# Side-chain substitutions in a nanobody designed against YafQ

The target was the mRNA interferase YafQ, a bacterial toxin that cleaves messenger RNA.

Target sequence: MELKLSGQFKKDLKRYKHNREKLRDLKRILTCLQATGAVPLAYNPHKLTGEYEGCLECHIQSDFLLIWYDKQKPVIKLLRLGTHSELFKKY

The site lay across helices and an adjoining strand, where leucines were bordered by positively charged side chains. The binder was a nanobody (VHH), whose loops CDR1, CDR2 and CDR3 all met this surface.

Starting nanobody sequence: QVQLVESGGGLVQPGGSLRLSCAASGFTSVIDSLYAIGWFRQAPGQGLEAVAAISWDGDYTYYADSVKGRFTISRDNSKNTLYLQMNSLRAEDTAVYYCAAAWIGFSGSASDVDYWGQGTLVTVSS

Predicted complex (target, then binder):
């Protein structure tokens, strides 16, 4: 699979540049996604509705989320990275 | 299978200059292109000290306070090579210099380094 990073994903990623534990977990997941086109079931991958209809989400950690789009395989587009409040809506 | 190979160390007089190089290889995917690269050093009898680093996209650089204004880090992506220009060298800069890679960001802690080079000795002496 070929991973492509959206502009927003790159911005999201820079916010976490000093969080080594989150980055190690993210790298493991991205490596699996590139190699197999799928995320390990332990990270609870699932389809999204609403704003991100047609996209997939997983929980890298309990409140650390990855959103990607895989409908153009072998290209997988990484869209968003962050907490639930960062990605969906602030109150 | 990332490899980092340092070169350019040697003996130099105080006030002199030296340019270190780090050739990086084994970066085969877009995930691997996200490595920040930098230098640590270890003086005799001391622990590892972060010296300088540059982010994967080149937009962020870090310098230890002890080297600011004297050392310049740069990156040549066409050659996959990192450079450290060391000017106004002092005796306290004497150390083994290690090229290091950390995914996404460089925090200054040796425990965050994913890949190390073999080291190159810099001696600053009269």
């Amino acid at each position: 699979m070929e991973l492509k990073l959206s502009g927003q994903f790159k911005k999201d990623l820079k916010r976490y540049k000093h969080n080594r534990e989150k980055l190690r977990d993210l790298k493991r997941i991205l490596t699996c996604l590139q190699a197999t086109g799928a995320v390990p079931l332990a990270y609870n991958p699932h389809k999204l509705t609403g704003e991100y209809e047609g996209c997939l989400e997983c929980h890298i950690q309990s409140d650390f989320l990855l959103i990607w789009y895989d409908k153009q395989k072998p290209v997988i587009k990484l869209l968003r990275l962050g907490t639930h409040s960062e990605l969906f809506k602030k109150y | 299978q990332v490899q980092l190979v340092e070169s350019g160390g040697g003996l130099v007089q105080p006030g002199g200059s030296l340019r270190l190089s780090c050739a990086a290889s084994g970066f085969t995917s877009v995930i691997d292109s996200l490595y920040a690269i930098g230098w640590f050093r270890q003086a005799p009898g001391q622990g590892l000290e972060a010296v300088a680093a540059i982010s994967w996209d080149g937009d962020y650089t870090y310098y230890a306070d002890s080297v600011k204004g004297r050392f310049t880090i740069s990156r040549d992506n066409s050659k996959n090579t990192l450079y450290l220009q060391m000017n106004s060298l002092r005796a306290e800069d004497t150390a083994v210099y290690y090229c290091a890679a950390a995914w996404i960001g460089f925090s200054g802690s040796a425990s965050d380094v994913d890949y190390w080079g073999q080291g190159t000795l810099v001696t600053v002496s009269s």

All structures and effects reported here were predicted by a structural model and, although plausible, were not verified by experiment. Residues were numbered sequentially along each chain, without an antibody numbering scheme. Each round made one substitution in the reference, the best design up to that point, and was judged against it.

## Round 1: Gly58Leu

Gly58 in CDR2, which had no stable contact with the target, was replaced by leucine. Predicted affinity increased, and the variant became the reference. Leu58 rested against target Lys10 and Lys14 and made a backbone hydrogen bond to Lys14. These gains apparently outweighed the loss of binder Trp56's contact with target Lys10 and of the salt bridges from binder Asp57 and Asp59 to target Lys14.

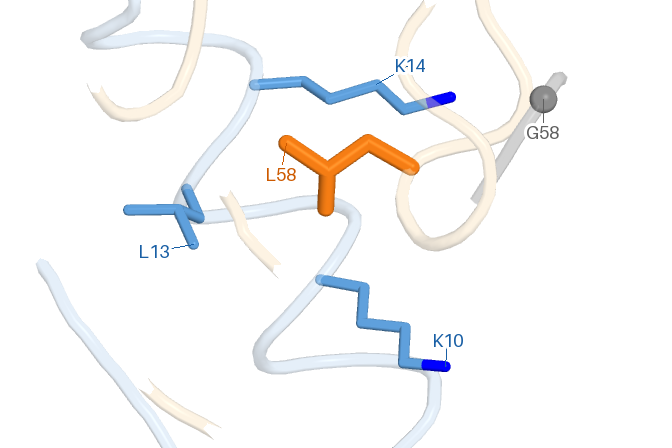
Gly58Leu, with the old binder laid onto the new pose, showing the old residue in gray, the new one in orange and target Lys10, Leu13 and Lys14 in blue. Only one of the repeated predictions is pictured each time, with dashes for its possible hydrogen bonds; some don't hold up in repeat predictions, and the text doesn't count them.

## Round 2: Tyr35Leu

Leucine replaced Tyr35 in CDR1, which lay against target Lys27 and hydrogen-bonded to it. The substitution was predicted to weaken binding greatly and was discarded. Leu35 made no lasting target contact, probably because it lacked tyrosine's reach and hydroxyl group. Despite some new packing elsewhere, backbone hydrogen bonds to target Lys14 and Arg20 disappeared.

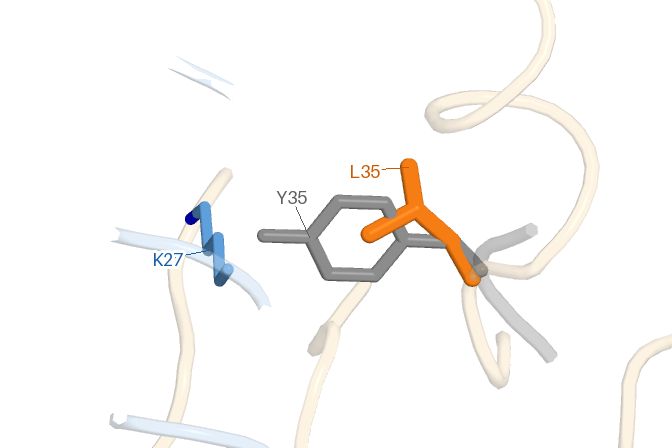
Tyr35Leu beside target Lys27.

## Round 3: Ser107Glu

Ser107 in CDR3, which only grazed target His18, became glutamate. Predicted binding was essentially unchanged, so serine stayed. Glu107 formed a salt bridge with target Lys17 and both touched and hydrogen-bonded to target His18. The cost of drawing a charged group out of water may have offset these interactions.

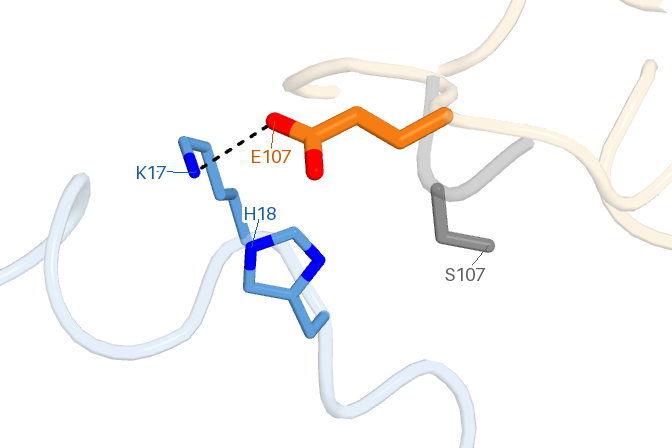
Ser107Glu with target Lys17 and His18.

## Round 4: Trp103Phe

Phenylalanine replaced Trp103 in CDR3, which contacted target Leu23, Leu26, Lys27 and Leu30 and made a backbone hydrogen bond to target Arg20. The change was expected to reduce affinity and was not kept. Phe103 preserved the hydrogen bond but lost target Leu26 and Leu30, suggesting that the smaller ring could not span this hydrophobic patch.

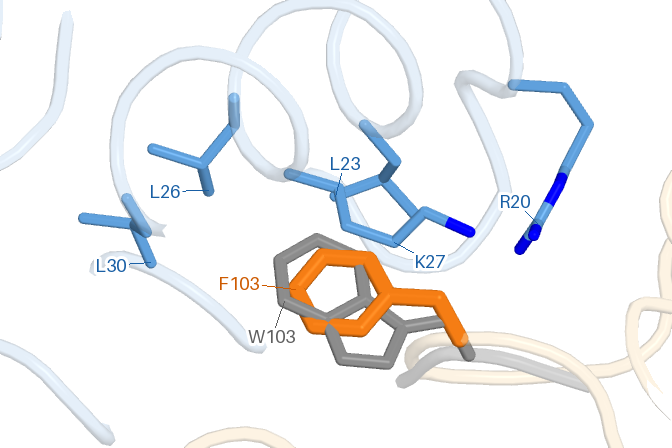
Trp103Phe among target Arg20, Leu23, Leu26, Lys27 and Leu30.

## Round 5: Ile31Asp

Ile31 in CDR1, nestled against target Leu3, Lys27, Leu30 and Gln34, was changed to aspartate. This was predicted to be very harmful, and isoleucine was retained. The variant could not be placed reliably on the target. Burying a carboxylate beside leucines was the likely obstacle.

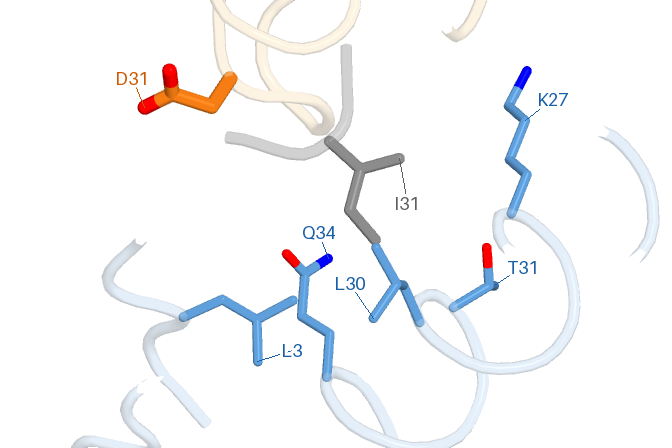
Ile31Asp laid onto the earlier pose, with target Leu3, Lys27, Leu30, Thr31 and Gln34.

## Round 6: Ile104Val

Ile104 in CDR3, which touched target Leu13, Lys17 and Leu23, was shortened to valine. Predicted binding was improved, and Val104 joined Leu58 in the reference. Valine kept the same partners, while binder Val30 gained contact with target Leu5 and binder Asp59 gained a backbone hydrogen bond to target Lys14. The smaller side chain may have let the other loops settle closer.

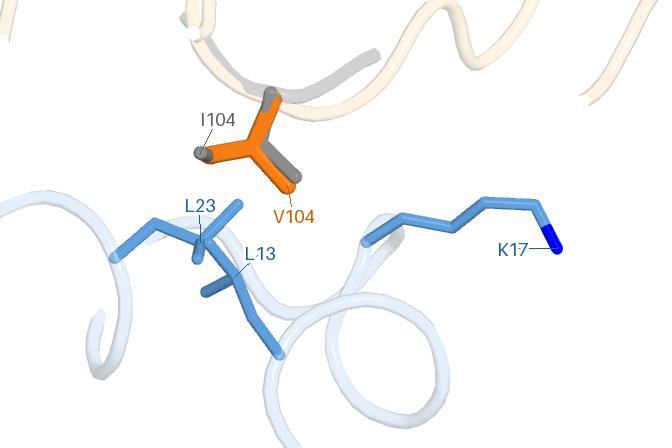
Ile104Val with target Leu13, Lys17 and Leu23.

## Round 7: Val104Asp

Aspartate took the place of binder Val104, which lay against target Leu13, Lys17 and Leu23. Predicted affinity decreased sharply, so valine remained. No dependable binding arrangement emerged. With isoleucine and valine both accommodated, the position seemed to need a nonpolar side chain despite the nearby lysine.

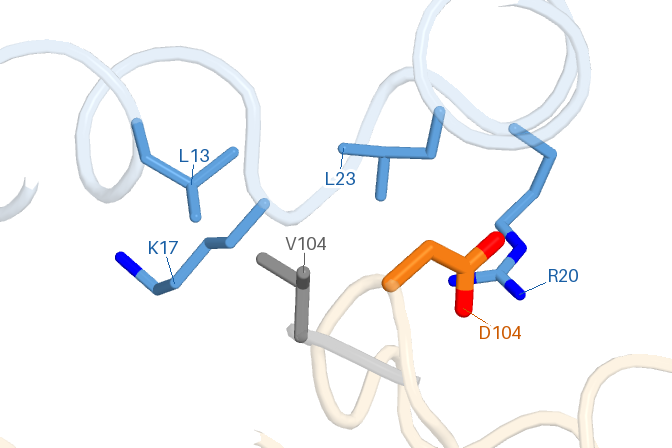
Val104Asp laid onto the earlier pose, with target Leu13, Lys17, Arg20 and Leu23.

## Round 8: Ala102Glu

Ala102 in CDR3, which had no persistent target contact, became glutamate. The substitution was predicted to strengthen binding and was carried into the reference. Glu102 lay along target Arg20 and formed a salt bridge with it. Its length and negative charge probably engaged a partner that alanine could not reach.

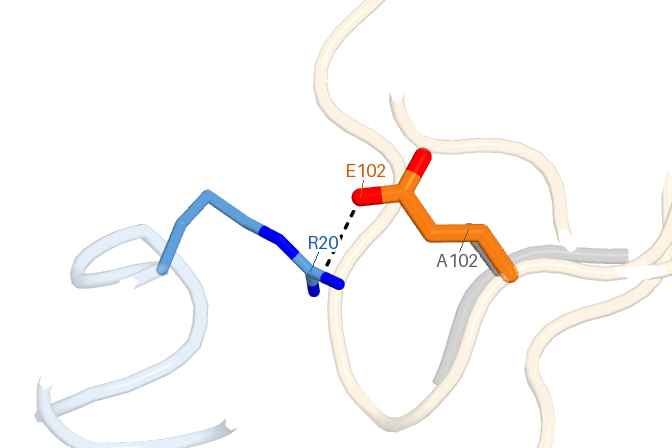
Ala102Glu beside target Arg20.

## Round 9: Asp112Tyr

Tyrosine replaced Asp112 in CDR3, which rested against target Arg20. The change was predicted to be harmless but offered no clear gain and was not adopted. Tyr112 touched the same arginine, suggesting that this contact depended little on charge.

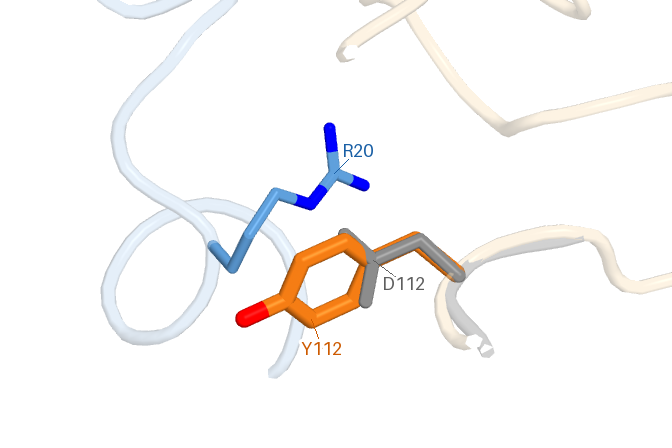
Asp112Tyr beside target Arg20.

## Round 10: Asp57Asn

Asp57 in CDR2, by then only in marginal contact with target Lys10, became asparagine. Predicted affinity stayed about level, and the reference was retained. Asn57 hydrogen-bonded to that lysine, perhaps compensating for the loss of a loose charge attraction.

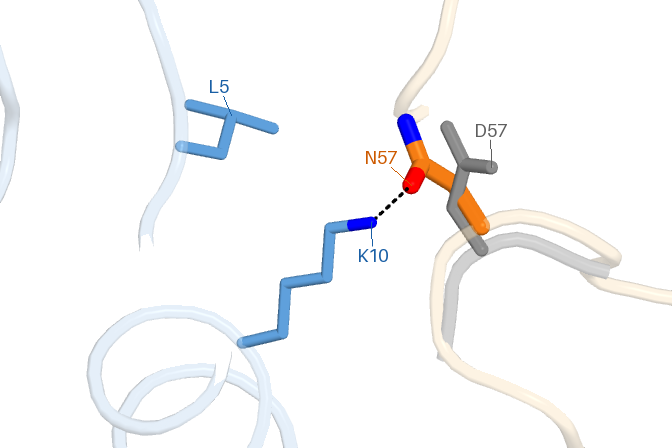
Asp57Asn with target Leu5 and Lys10.

## Round 11: Glu102Arg

Binder Glu102, salt-bridged to target Arg20, was changed to arginine. Predicted binding was reduced, and glutamate stayed. Arg102 gave up the salt bridge and hydrogen-bonded to the backbone of target Lys17. Other losses included binder Trp103's backbone hydrogen bond to target Arg20 and binder Asp114's salt bridge with target Lys27. Repulsion between the arginines may have shifted CDR3.

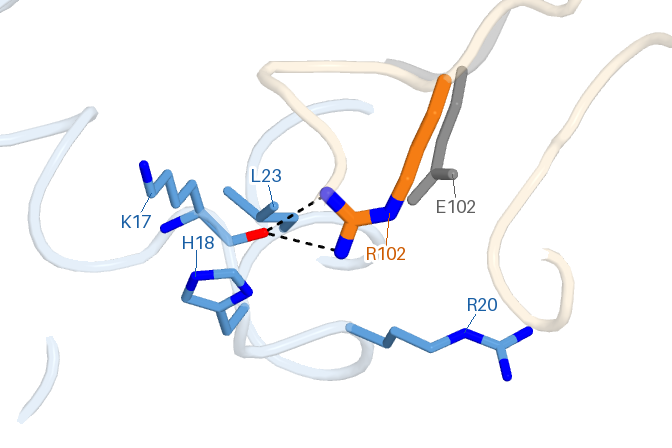
Glu102Arg with target Lys17, His18, Arg20 and Leu23.

## Round 12: Asp112Gln

Glutamine was substituted for binder Asp112, which touched target Arg20. No appreciable change in affinity was predicted, so aspartate remained. Gln112 maintained the contact. Acidic, aromatic and neutral polar side chains had thus fared alike, implying a permissive position.

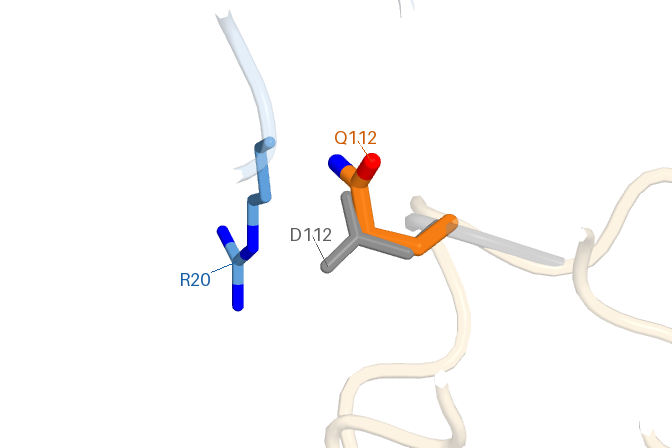
Asp112Gln beside target Arg20.

## Round 13: Trp103Glu

Binder Trp103, which covered target Leu23, Leu26, Lys27 and Leu30, became glutamate. This was expected to reduce affinity severely and was rejected. The model found no trustworthy placement for the variant. A small charged side chain was presumably a poor match for the leucines, even with basic residues close by.

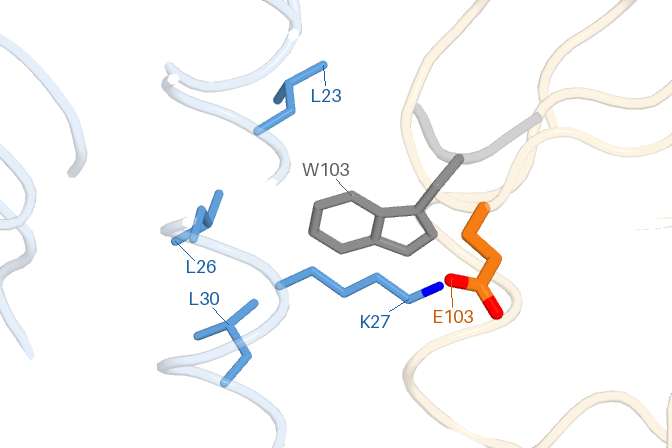
Trp103Glu laid onto the earlier pose, with target Leu23, Leu26, Lys27 and Leu30.

## Round 14: Trp103Phe

Phenylalanine was tried again in place of binder Trp103, which held the same contacts in a reference now carrying Val104 and Glu102. Predicted affinity decreased, and tryptophan was kept. As in round 4, Phe103 missed target Leu26 and Leu30, and binder Ile31 lost touch with target Lys27. Binder Tyr35 also lost its hydrogen bond to that lysine, so the larger ring may have helped to seat CDR1.

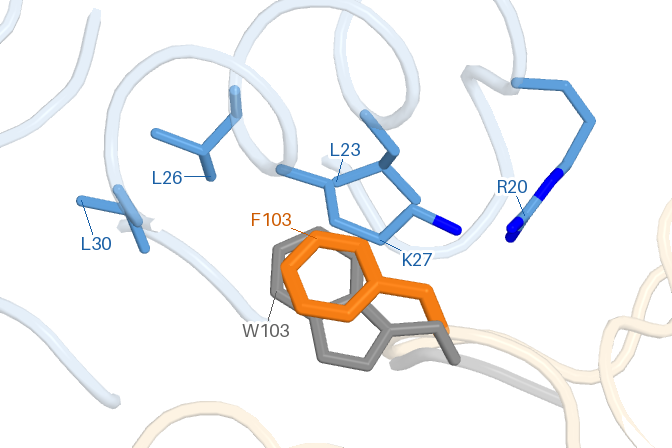
Trp103Phe with target Arg20, Leu23, Leu26, Lys27 and Leu30.

## Round 15: Trp103Pro

Proline replaced binder Trp103, which combined packing against the target's leucine patch with a backbone hydrogen bond to target Arg20. The substitution was predicted to be highly harmful and was dropped. The bound position of the variant was uncertain. Proline removed the broad aromatic surface and may also have distorted the loop.

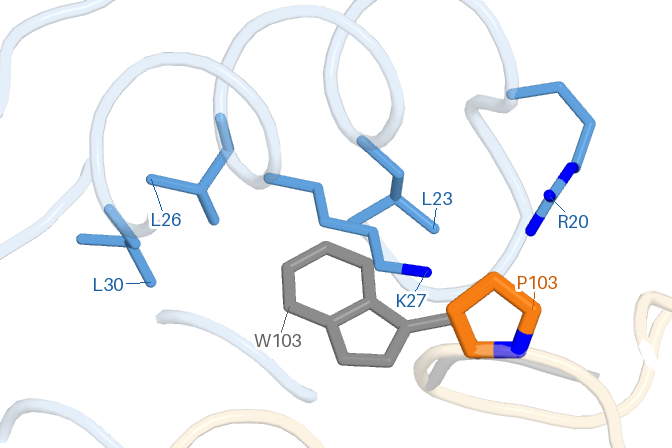
Trp103Pro laid onto the earlier pose, with target Arg20, Leu23, Leu26, Lys27 and Leu30.

## Round 16: Glu102Tyr

Binder Glu102, the salt-bridge partner of target Arg20, was exchanged for tyrosine. The change was predicted to weaken binding and was set aside. Tyr102 only brushed the arginine, and binder Asp59 and Tyr60 lost contacts with target Lys14, although binder Gly105 gained a backbone hydrogen bond to target Arg20. Alongside the alanine and arginine results, this suggested that negative charge mattered more than bulk.

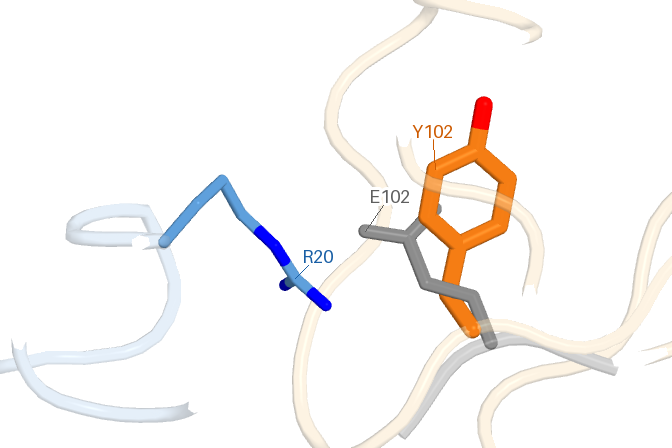
Glu102Tyr beside target Arg20.

## Round 17: Val30Tyr

Val30 in CDR1, which sat against Leu3 and Leu5 of the target strand, became tyrosine. Predicted binding was greatly reduced, so valine stayed. Tyr30 left those leucines for target Glu2 and a backbone hydrogen bond to target Gln34, while binder Ile31 lost target Leu3, Lys27 and Gln34. The bulky ring probably displaced CDR1, outweighing a new salt bridge between binder Asp57 and target Lys10.

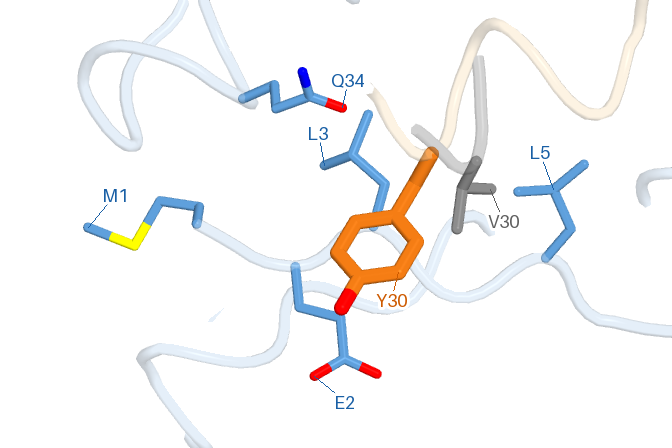
Val30Tyr with target Met1, Glu2, Leu3, Leu5 and Gln34.

## Round 18: Leu34Met

Methionine replaced Leu34 in CDR1, which bridged target Leu5 and Leu13. Predicted affinity decreased steeply, and leucine was retained. Met34 reached only target Leu5, and binder Asp59 and Tyr60 lost contacts with target Lys14. Leucine's branched shape may have fitted better, although the contacts did not fully explain so large an effect.

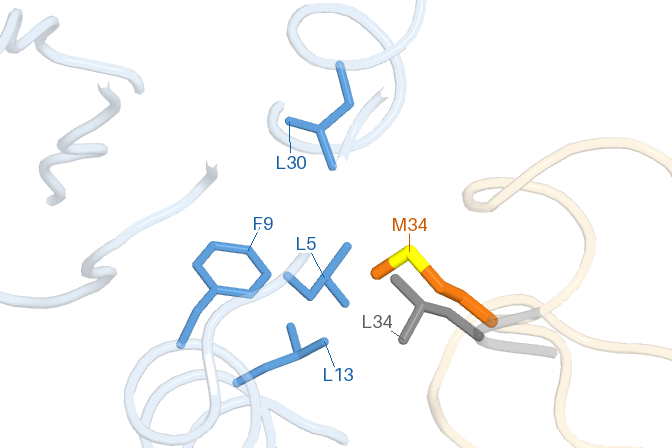
Leu34Met with target Leu5, Phe9, Leu13 and Leu30.

## Round 19: Val30Leu

Binder Val30, in contact with target Leu3 and Leu5, was lengthened to leucine. The substitution was predicted to be harmful and was not kept. The new side chain retained both partners and added target Lys4, so the contacts did not account for the decline. Together with the larger penalty for tyrosine, it suggested limited room at this position.

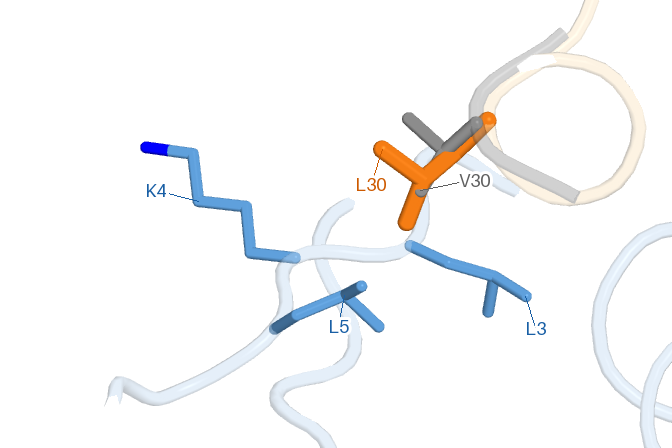
Val30Leu with target Leu3, Lys4 and Leu5.

## The final design: Gly58Leu, Ala102Glu and Ile104Val

The best design was the reference established in round 8. Its interface was modelled with confidence, and its predicted binding was much improved over that of the starting nanobody.

Final nanobody sequence: QVQLVESGGGLVQPGGSLRLSCAASGFTSVIDSLYAIGWFRQAPGQGLEAVAAISWDLDYTYYADSVKGRFTISRDNSKNTLYLQMNSLRAEDTAVYYCAAEWVGFSGSASDVDYWGQGTLVTVSS

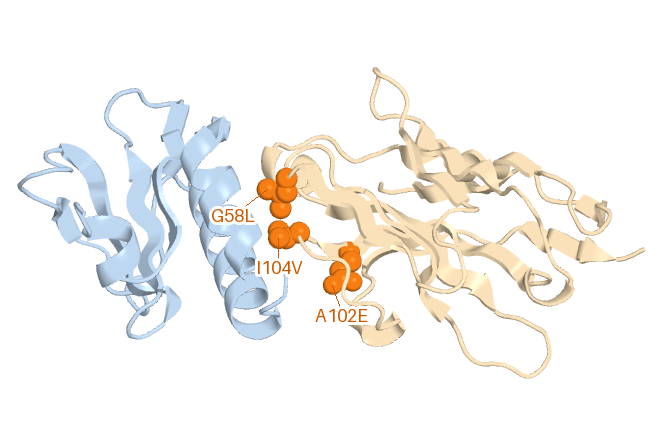
The final complex, with the target in pale blue, the binder in pale orange and the side chains changed by Gly58Leu, Ala102Glu and Ile104Val as orange spheres.

## What the predictions favored

The predictions favored closely fitted nonpolar side chains over the target's leucines. In CDR3, this meant tryptophan at 103, spanning target Leu23, Leu26 and Leu30, and valine in preference to isoleucine at 104. In CDR1, it meant compact Val30, hydrophobic Ile31 and branched Leu34, with Tyr35 hydrogen-bonding to target Lys27. In CDR2, leucine was preferred to glycine at 58, where it finally lay against target Lys10 and Leu13.

Negative charge was favored at binder position 102, opposite target Arg20. New polar contacts at binder positions 57 and 107 brought no predicted gain, and position 112 tolerated varied chemistry. The predictions argued against acidic residues at binder positions 31, 103 and 104, despite the basic surroundings. They also disfavored shrinking Trp103, enlarging Val30, replacing Glu102 with a neutral or positive residue, and placing methionine at 34 or leucine at 35.